Fitting a nanobody to a DUF86 domain-containing protein

A surface that mixes hydrocarbon with carboxylates poses a chemical problem for a binder. Nonpolar side chains are favorable to bury, but an aspartate covered along with them loses its water and needs a hydrogen bond donor or a positive charge in exchange. The largely helical site considered here, on a DUF86 domain-containing protein from Bacteroidales, is such a surface. All structures and binding outcomes below come from computation, not from measurement.

The target sequence is: MRERNRDKGRLEDIVFYSNNVKTILDGVSYEDFVNDIRIYYSVMKNIEIIGEAANMLSKDFIETHTELPWKQIIGMRHVLVHGYAQVSNVDLWDTARNDIDPLCQRVLAYLNEIDWQKWIDN

The starting nanobody is: EVQLVESGGGLVQPGRSLTLSCAASGFTIKMARMGWYRQAPGKQRELVAAISYLMKSYADSVKGRFTISRDNAKNSIYLQMNSLRPEDTALYYCARINADSDSVFTVWGQGTQVTVSS

Computed backbone of the complex, before any changes:
């Protein structure tokens, strides 16, 4: 696929915006999260961007790296952004607090373990 | 309004399998953090398996034997229990989990009994 050469950059974006979520939520309680629109919407925006970056990964990458649930990760850009009535504040909070860091750690492992020149050449 | 109804418990011999079901109503399960807990007589309730939007986790005592899953169309979660042991005997509860000490929506079912003959 001609898009293989952009996969590394998309993974780097996922890490960057995952770290933003972790930074925004450091020392933040659930009550802070739901009562401060700056925190709430900053978290939502970063999660949306993570989903968009995953959506732009090559088909080959998605199909050969199945340790992560890419369909659900990509879907975050739709469920969280467009359907706030469909997603409770607690579900957004749980995703941000409990799922983003494990996602980030797996993506970091991909960045460190993949031979990127070989990936691009195939 | 919010309800969780467990089913599928029973009496089984060691080494056999059971599937527990939990049907949720009053909220959409798709992105909720849900779990299976168990409580044996005289013991504290313990988390057995959890499922979130992106992740699954298991207690060490059940890893490789139990599998949690979600069916969004049926608004339900399941616990597939293989290679059952006498120490798995307990009352099993479905719950919507709050990861922090926030109790805004912690909801429990009534439980379903699993008995593995000694």
């Amino acid at each position: 696929m001609r898009e293989r050469n952009r996969d590394k950059g998309r993974l780097e974006d996922i890490v960057f915006y995952s770290n933003n979520v972790k930074t925004i939520l450091d020392g933040v309680s659930y009550e802070d999260f739901v009562n401060d629109i700056r925190i709430y919407y900053s978290v939502m925006k970063n999660i949306e961007i993570i989903g968009e970056a995953a959506n732009m990964l090559s088909k080959d990458f998605i199909e050969t790296h199945t340790e992560l649930p890419w369909k659900q990760i990509i879907g975050m850009r739709h469920v969280l952004v467009h359907g706030y009535a469909q997603v409770s504040n607690v579900d957004l909070w749980d995703t941000a607090r409990n799922d983003i860091d494990p996602l980030c750690q797996r993506v970091l492992a991909y960045l460190n373990e993949i031979d990127w020149q070989k990936w691009i050449d195939n | 309004e919010v309800q969780l109804v467990e089913s599928g418990g029973g009496l089984v011999q060691p080494g056999r399998s059971l599937t527990l079901s939990c049907a949720a109503s009053g909220f959409t399960i798709k992105m909720a953090r849900m779990g299976w807990y168990r409580q044996a007589p005289g013991k504290q309730r313990e988390l057995v398996a959890a499922i979130s939007y992106l992740m699954k986790s298991y207690a060490d005592s059940v890893k490789g034997r139990f599998t949690i899953s979600r069916d969004n169309a049926k608004n339900s979660i399941y616990l597939q229990m293989n290679s059952l042991r006498p120490e798995d005997t307990a009352l099993y509860y479905c719950a919507r989990i709050n990861a922090d000490s926030d109790s805004v929506f912690t909801v429990w079912g009534q439980g379903t009994q699993v008995t593995v003959s000694s």

Residues are numbered sequentially along each chain, not by an antibody scheme. At the start, the binder's CDR2 (S52, Y53, L54 and M55) lies against target D99 and its mostly nonpolar surroundings. M31 of CDR1 touches target V79, L80 and D91. In CDR3, R96 forms a salt bridge with target D91, and F105 rests on target V90. Each mutant is made from and compared with the current lead, initially this starting design.

1. L54F enlarges a CDR2 leucine that touches target P69, Q72, I73 and D99, and whose backbone hydrogen bonds to that aspartate. Predicted affinity falls, and leucine stays. The ring reaches target M76 and L103 as well, but the backbone bond is lost. Its bulk probably displaces the loop, at a cost that the extra contact does not repay.

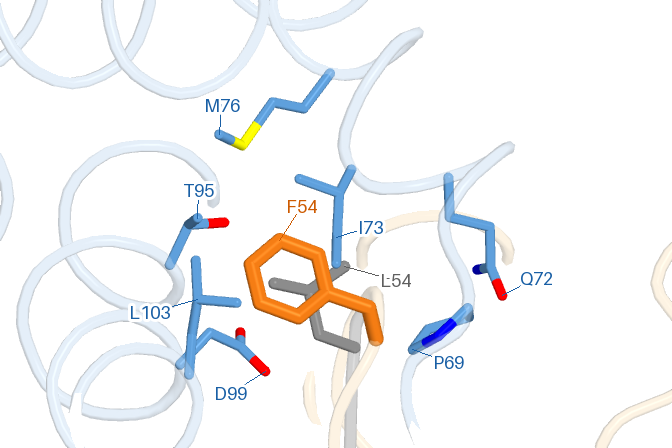
L54F, with the old side chain in gray, the new one in orange, and target residues including P69, I73, M76 and D99 in blue. The close-ups each come from a single predicted structure, whose polar contacts are dashed; the discussion ignores those that don't recur across predictions.

2. A99H replaces a CDR3 alanine that only grazes target D94 and N98. Computed binding is about the same, so the substitution is not kept. Histidine makes equally faint contact. Elsewhere, binder R33 gains salt bridges to target D94 and D99, while binder L54 leaves target P69, and the rearrangement brings no evident net benefit.

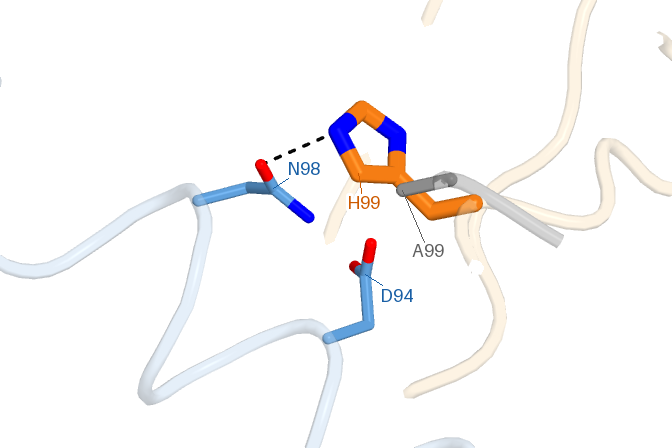
A99H beside target D94 and N98.

3. L54Q puts an amide in place of the leucine lying against target P69, Q72, I73 and D99. Predicted affinity is far lower, and the current lead stands. No reliable bound structure emerges. Since the two side chains are similar in size, polarity is the likely fault: proline and isoleucine side chains offer an amide no hydrogen bonds.

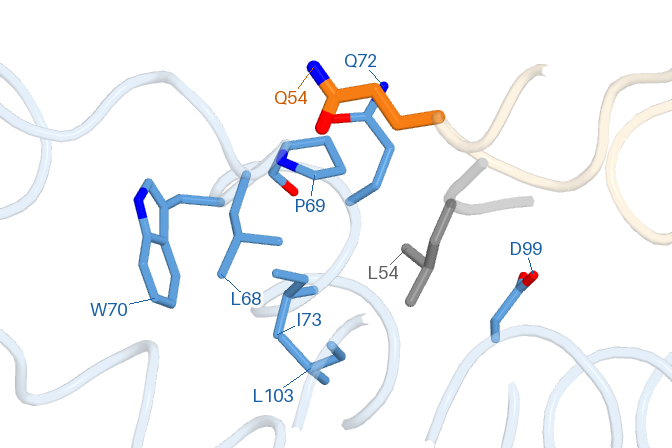
L54Q laid onto the earlier design's pose, among target residues including P69, Q72, I73 and L103.

4. S52D/Y53F alters adjacent CDR2 residues. The serine hydrogen bonds to target D99, while the tyrosine lies on target Q72 and M76 and bonds to the Q72 backbone. Computed binding goes down sharply, and both substitutions are discarded. The binding geometry becomes uncertain. The new aspartate may repel target D99, and phenylalanine lacks the tyrosine's hydrogen-bonding hydroxyl, but the two effects cannot be separated.

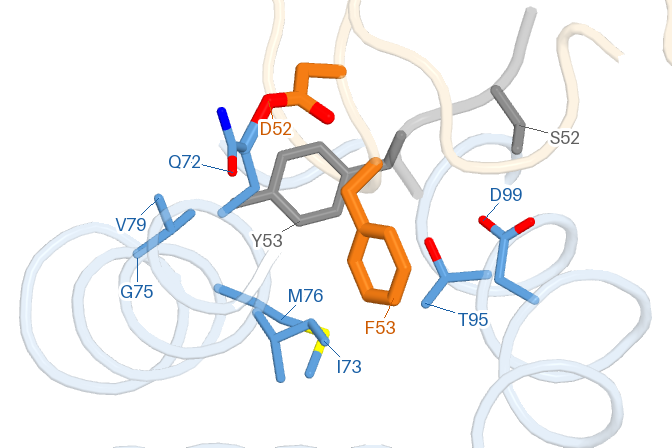
S52D/Y53F with target residues including Q72, M76 and D99.

5. F105L shrinks the CDR3 side chain that rests on target V90. Predicted affinity hardly moves, and phenylalanine is retained. Leucine makes no lasting contact with the target, which suggests that the ring's contact is worth little.

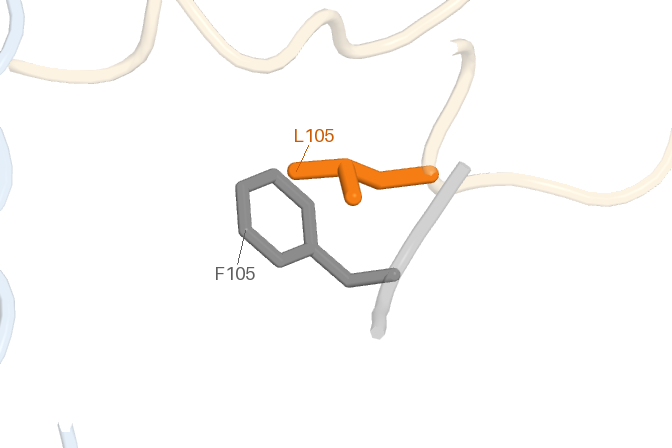
F105L, with the old binder laid onto the new pose and no target residue near enough to draw.

6. M55N/N98T replaces a CDR2 methionine that touches target D99, P102 and L103, together with a CDR3 asparagine that has no regular partner on the target. Predicted affinity rises, and this mutant becomes the current lead. Binder N55 trades the methionine's packing for a hydrogen bond to target D99, binder T98 stays unengaged, and binder M31 gains contact with target T95. Another donor for the carboxylate is a plausible benefit, although neither substitution is tested alone.

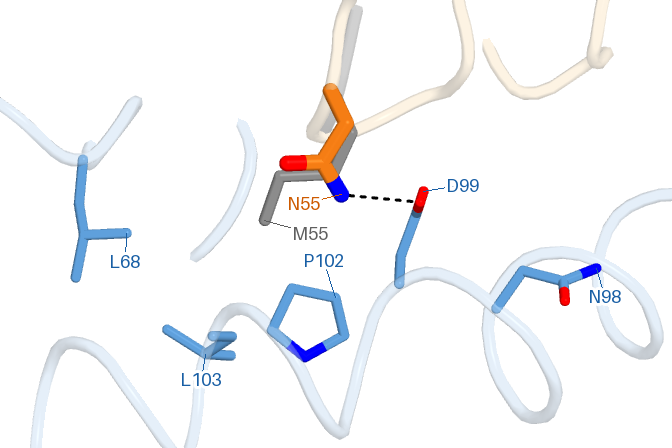
M55N near target L68, N98, D99, P102 and L103.

7. D102S/F105L removes a CDR3 charge that has no consistent target contact and again replaces the ring on target V90. The mutant is level with the current lead by the score and is not adopted. Neither new residue engages the target, so both positions appear peripheral.

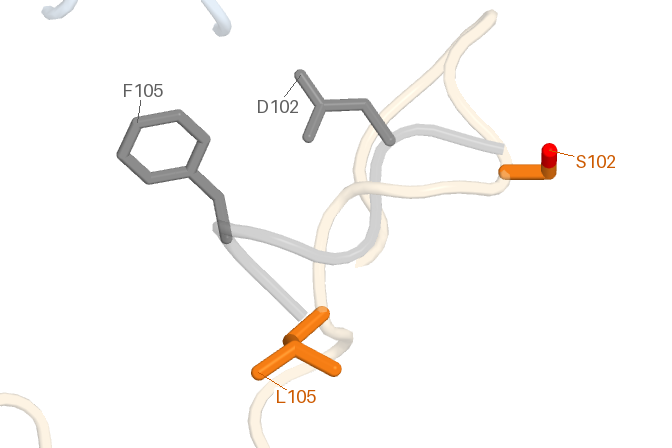
D102S/F105L, with the old binder laid onto the new pose and no target residue within drawing range.

8. L54Y/F105I changes the CDR2 leucine, which now touches target L103 as well as P69, Q72, I73 and D99, and the phenylalanine on target V90. By the score this mutant is far inferior, and it is dropped. It cannot be placed on the target with confidence. Tyrosine is the likelier cause, since binder position 105 has tolerated an aliphatic residue whereas a ring at 54 has already fared poorly.

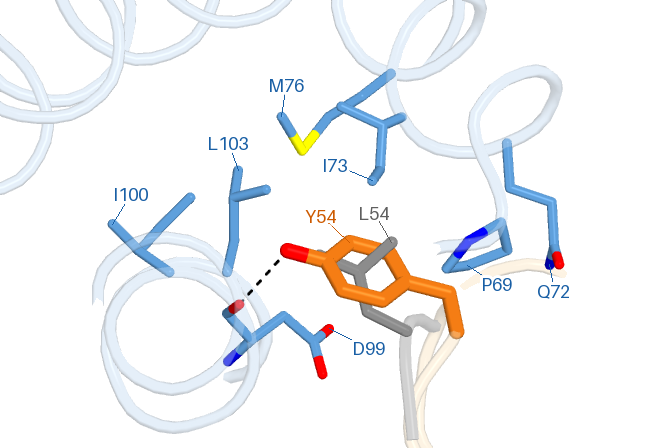
L54Y among target residues including P69, I73, M76, D99 and L103.

9. Y53R/L54F replaces the tyrosine on target Q72 and M76 and the leucine beside target P69, I73 and L103. Both residues hydrogen bond to target D99 through their backbones. Predicted affinity falls steeply, leaving the current lead in place. There is no dependable complex to inspect. L54F alone was less damaging in the starting design, so exchanging the flat tyrosine ring for a flexible cation probably adds to the harm.

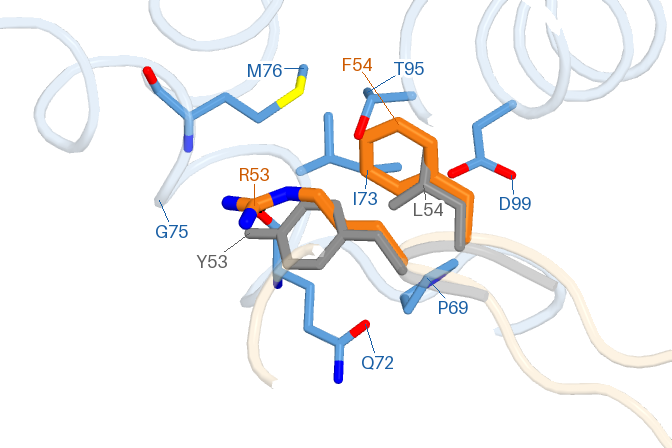
Y53R/L54F with target residues including P69, Q72, M76 and D99.

10. N55F exchanges the asparagine that hydrogen bonds to target D99 for an aromatic residue. Computed binding goes up, and the current lead now carries F55 and T98. The hydrogen bond is gone, but the ring lies against target L68, D99, P102 and L103. A rigid ring may cover this patch better than the flexible original methionine, which did not reach L68. Hydrophobicity alone is an incomplete explanation, because the mutant with asparagine also outranked the design with methionine.

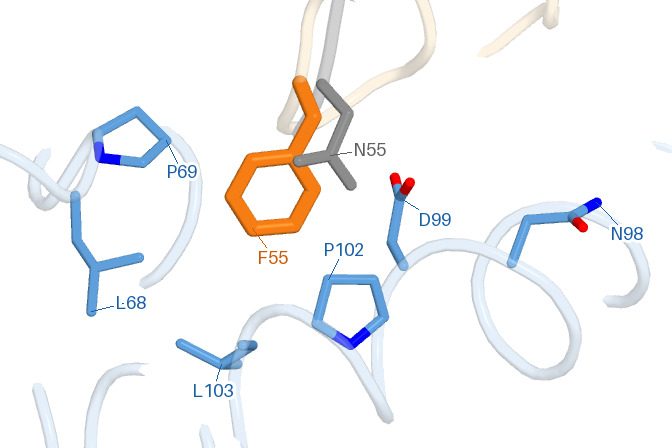
N55F with target residues including L68, D99, P102 and L103.

11. R33Y/S103G changes a CDR1 arginine that lightly brushes target D94 and N98, and a CDR3 serine without a stable target contact. Predicted affinity is much lower, and neither substitution is kept. The tyrosine settles against target N98, the glycine remains unengaged, and binder M31 loses target V87. Removing a positive charge near the target's aspartates may be costly, though glycine could also loosen CDR3.

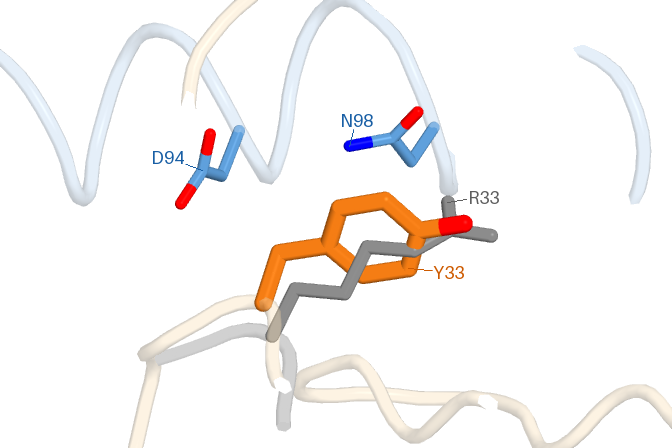
R33Y beside target D94 and N98.

12. M31F/Y53K replaces the CDR1 methionine, now against target V79, V87 and D91, and the tyrosine that covers target Q72 and M76. Computed binding drops a long way, and the mutant is set aside. Binder F31 keeps target V79 and D91, but K53 only skims target Q72 and D99, without the tyrosine's hydrogen bonds. The salt bridge from binder R96 also shifts from target D91 to D94. Loss of the tyrosine's contacts is the most apparent explanation, although F31 may contribute.

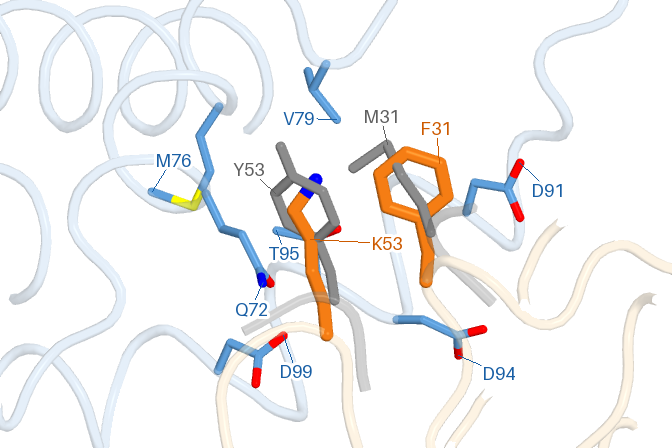
M31F/Y53K with target residues including Q72, M76, V79, D91 and D99.

13. L54K/D100V puts a charge in place of the leucine beside target P69 and I73, and removes one from a CDR3 position that grazes target W93. The result is far inferior by the score and is not carried forward. No convincing bound arrangement is found. Burying lysine among nonpolar groups should be expensive, in keeping with L54Q, but the valine's share is unknown.

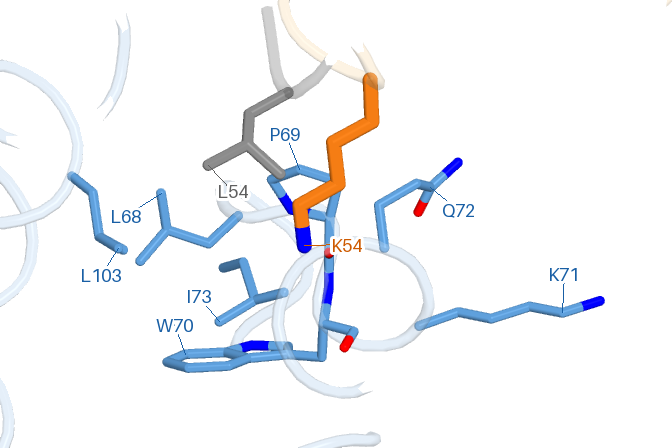
L54K laid onto the earlier design's pose, near target residues including L68, P69, I73 and L103.

14. M31P places proline where the CDR1 methionine meets target V79, V87 and D91. Predicted affinity is essentially unchanged, and methionine stays. Proline retains target V79 and D91, and new contacts appear elsewhere, including one between binder Y53 and target V79. A long side chain seems dispensable at binder position 31.

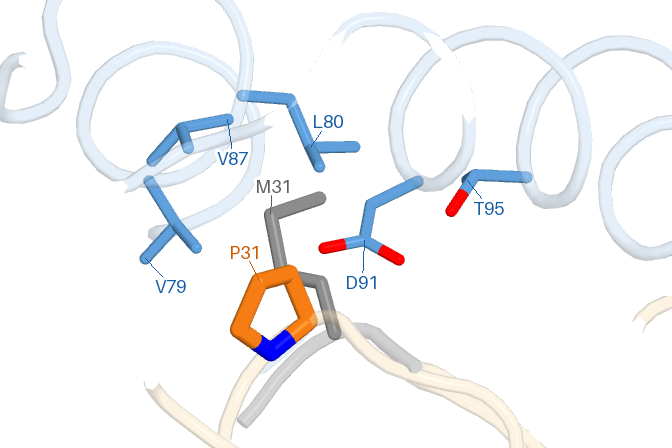
M31P near target V79, L80, V87, D91 and T95.

15. D100I makes a hydrophobic residue of the CDR3 aspartate at the edge of target W93. Computed binding holds steady, and the current lead is retained. Isoleucine contacts target Y30 and V90, and binder R33 gains a salt bridge to target D99. The contacts do not explain why no benefit follows.

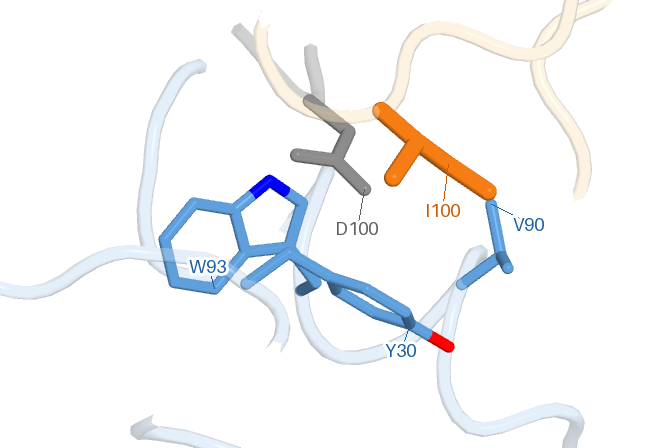
D100I with target Y30, V90 and W93.

16. R33W changes only the CDR1 arginine that sits loosely by target D94 and N98. Predicted affinity falls markedly, so arginine is kept. Tryptophan makes fuller contact with both target residues, but it is bulky and neutral. Together with the R33Y mutant, this suggests that the acidic surface favors a cation over a ring, even when the cation makes little direct contact.

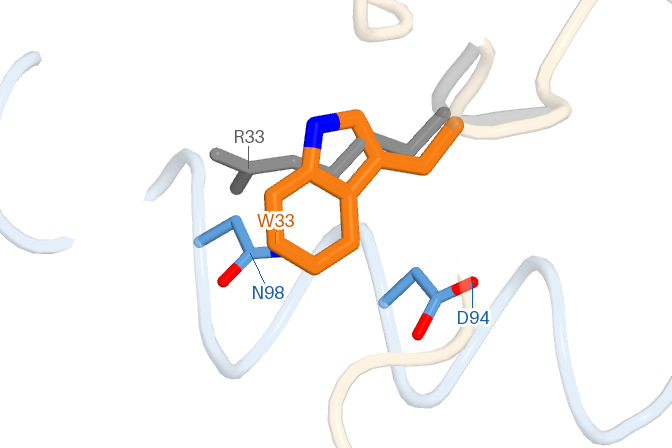
R33W beside target D94 and N98.

17. A99Y/D100L replaces the CDR3 alanine, whose backbone now hydrogen bonds to target D94, and the aspartate that brushes target W93. Predicted affinity is far higher, and both substitutions enter the current lead. The backbone of binder Y99 bonds to target W93, and L100 rests on target Y30. Binder S101 now touches target S29 and bonds to the backbone of target Y30, while binder R33 gains a salt bridge to target D99. The pair probably reseats the loop. Neither substitution can take sole credit, and the neutral A99H and D100I mutants suggest that not just any ring or hydrophobe will do on its own.

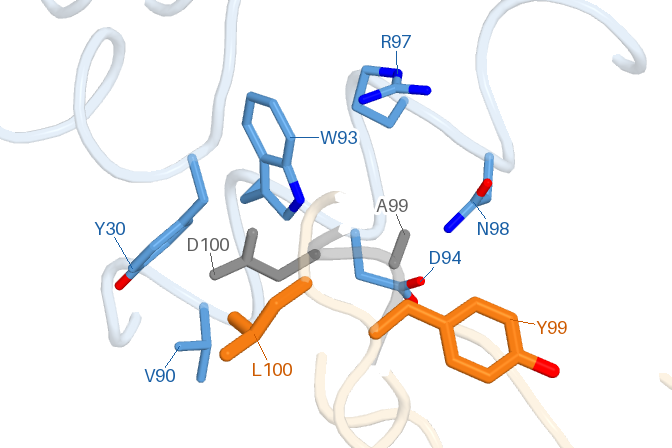
A99Y/D100L with target residues including Y30, V90, W93 and D94.

18. R33E/L54H reverses the charge of the arginine that now bridges target D94 and D99, and puts histidine in place of the leucine against target P69, I73 and L103. Computed binding goes down heavily, and the current lead is unchanged. The model yields no trustworthy placement. Glutamate would be expected to repel the aspartates, and a polar ring should suit the leucine's niche poorly, so either or both may be responsible.

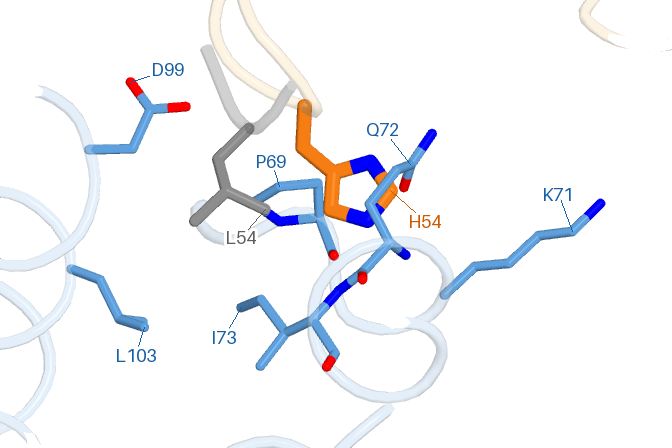
L54H laid onto the earlier design's pose, among target residues including P69, I73, D99 and L103.

The best design overall is mutant 17, which carries M55F/N98T/A99Y/D100L relative to the start and has far higher predicted affinity.

Its sequence is: EVQLVESGGGLVQPGRSLTLSCAASGFTIKMARMGWYRQAPGKQRELVAAISYLFKSYADSVKGRFTISRDNAKNSIYLQMNSLRPEDTALYYCARITYLSDSVFTVWGQGTQVTVSS

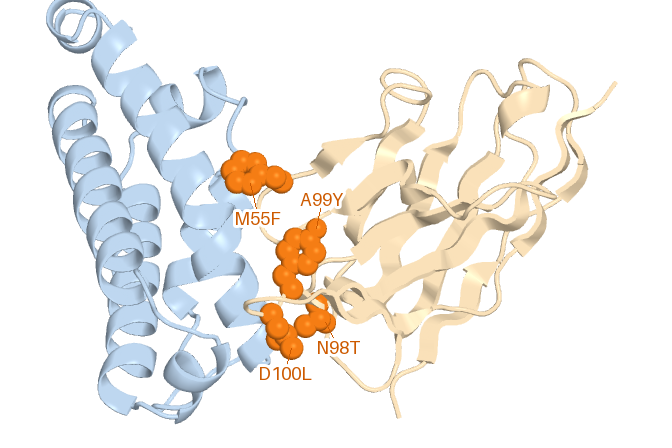
The final complex, with the target in pale blue, the binder in pale orange, and side chains that differ from the start as orange spheres.

The predictions favor a binder built around CDR2 and its hydrogen bonds to target D99. They prefer a small, neutral serine at binder position 52 and tyrosine at 53 against target Q72 and M76, although these two were changed only in double mutants. Position 54 is best served by leucine, which fits among target P69, I73 and L103 while preserving the backbone bond. Aromatic bulk belongs next door at 55, where phenylalanine covers target L68, P102 and L103.

Around this core, the favored design meets target D94 and D99 with binder R33, and target D91 with binder R96, which was never varied. In CDR3, the pair Y99 and L100 extends the modelled interface over target W93 and Y30. Binder positions 31, 102 and 105 appear more permissive. The predictions argue against polar, charged or aromatic residues at 54, long cations at 53, rings at 33, and acids at 33 or 52, where they would face the target's own carboxylates.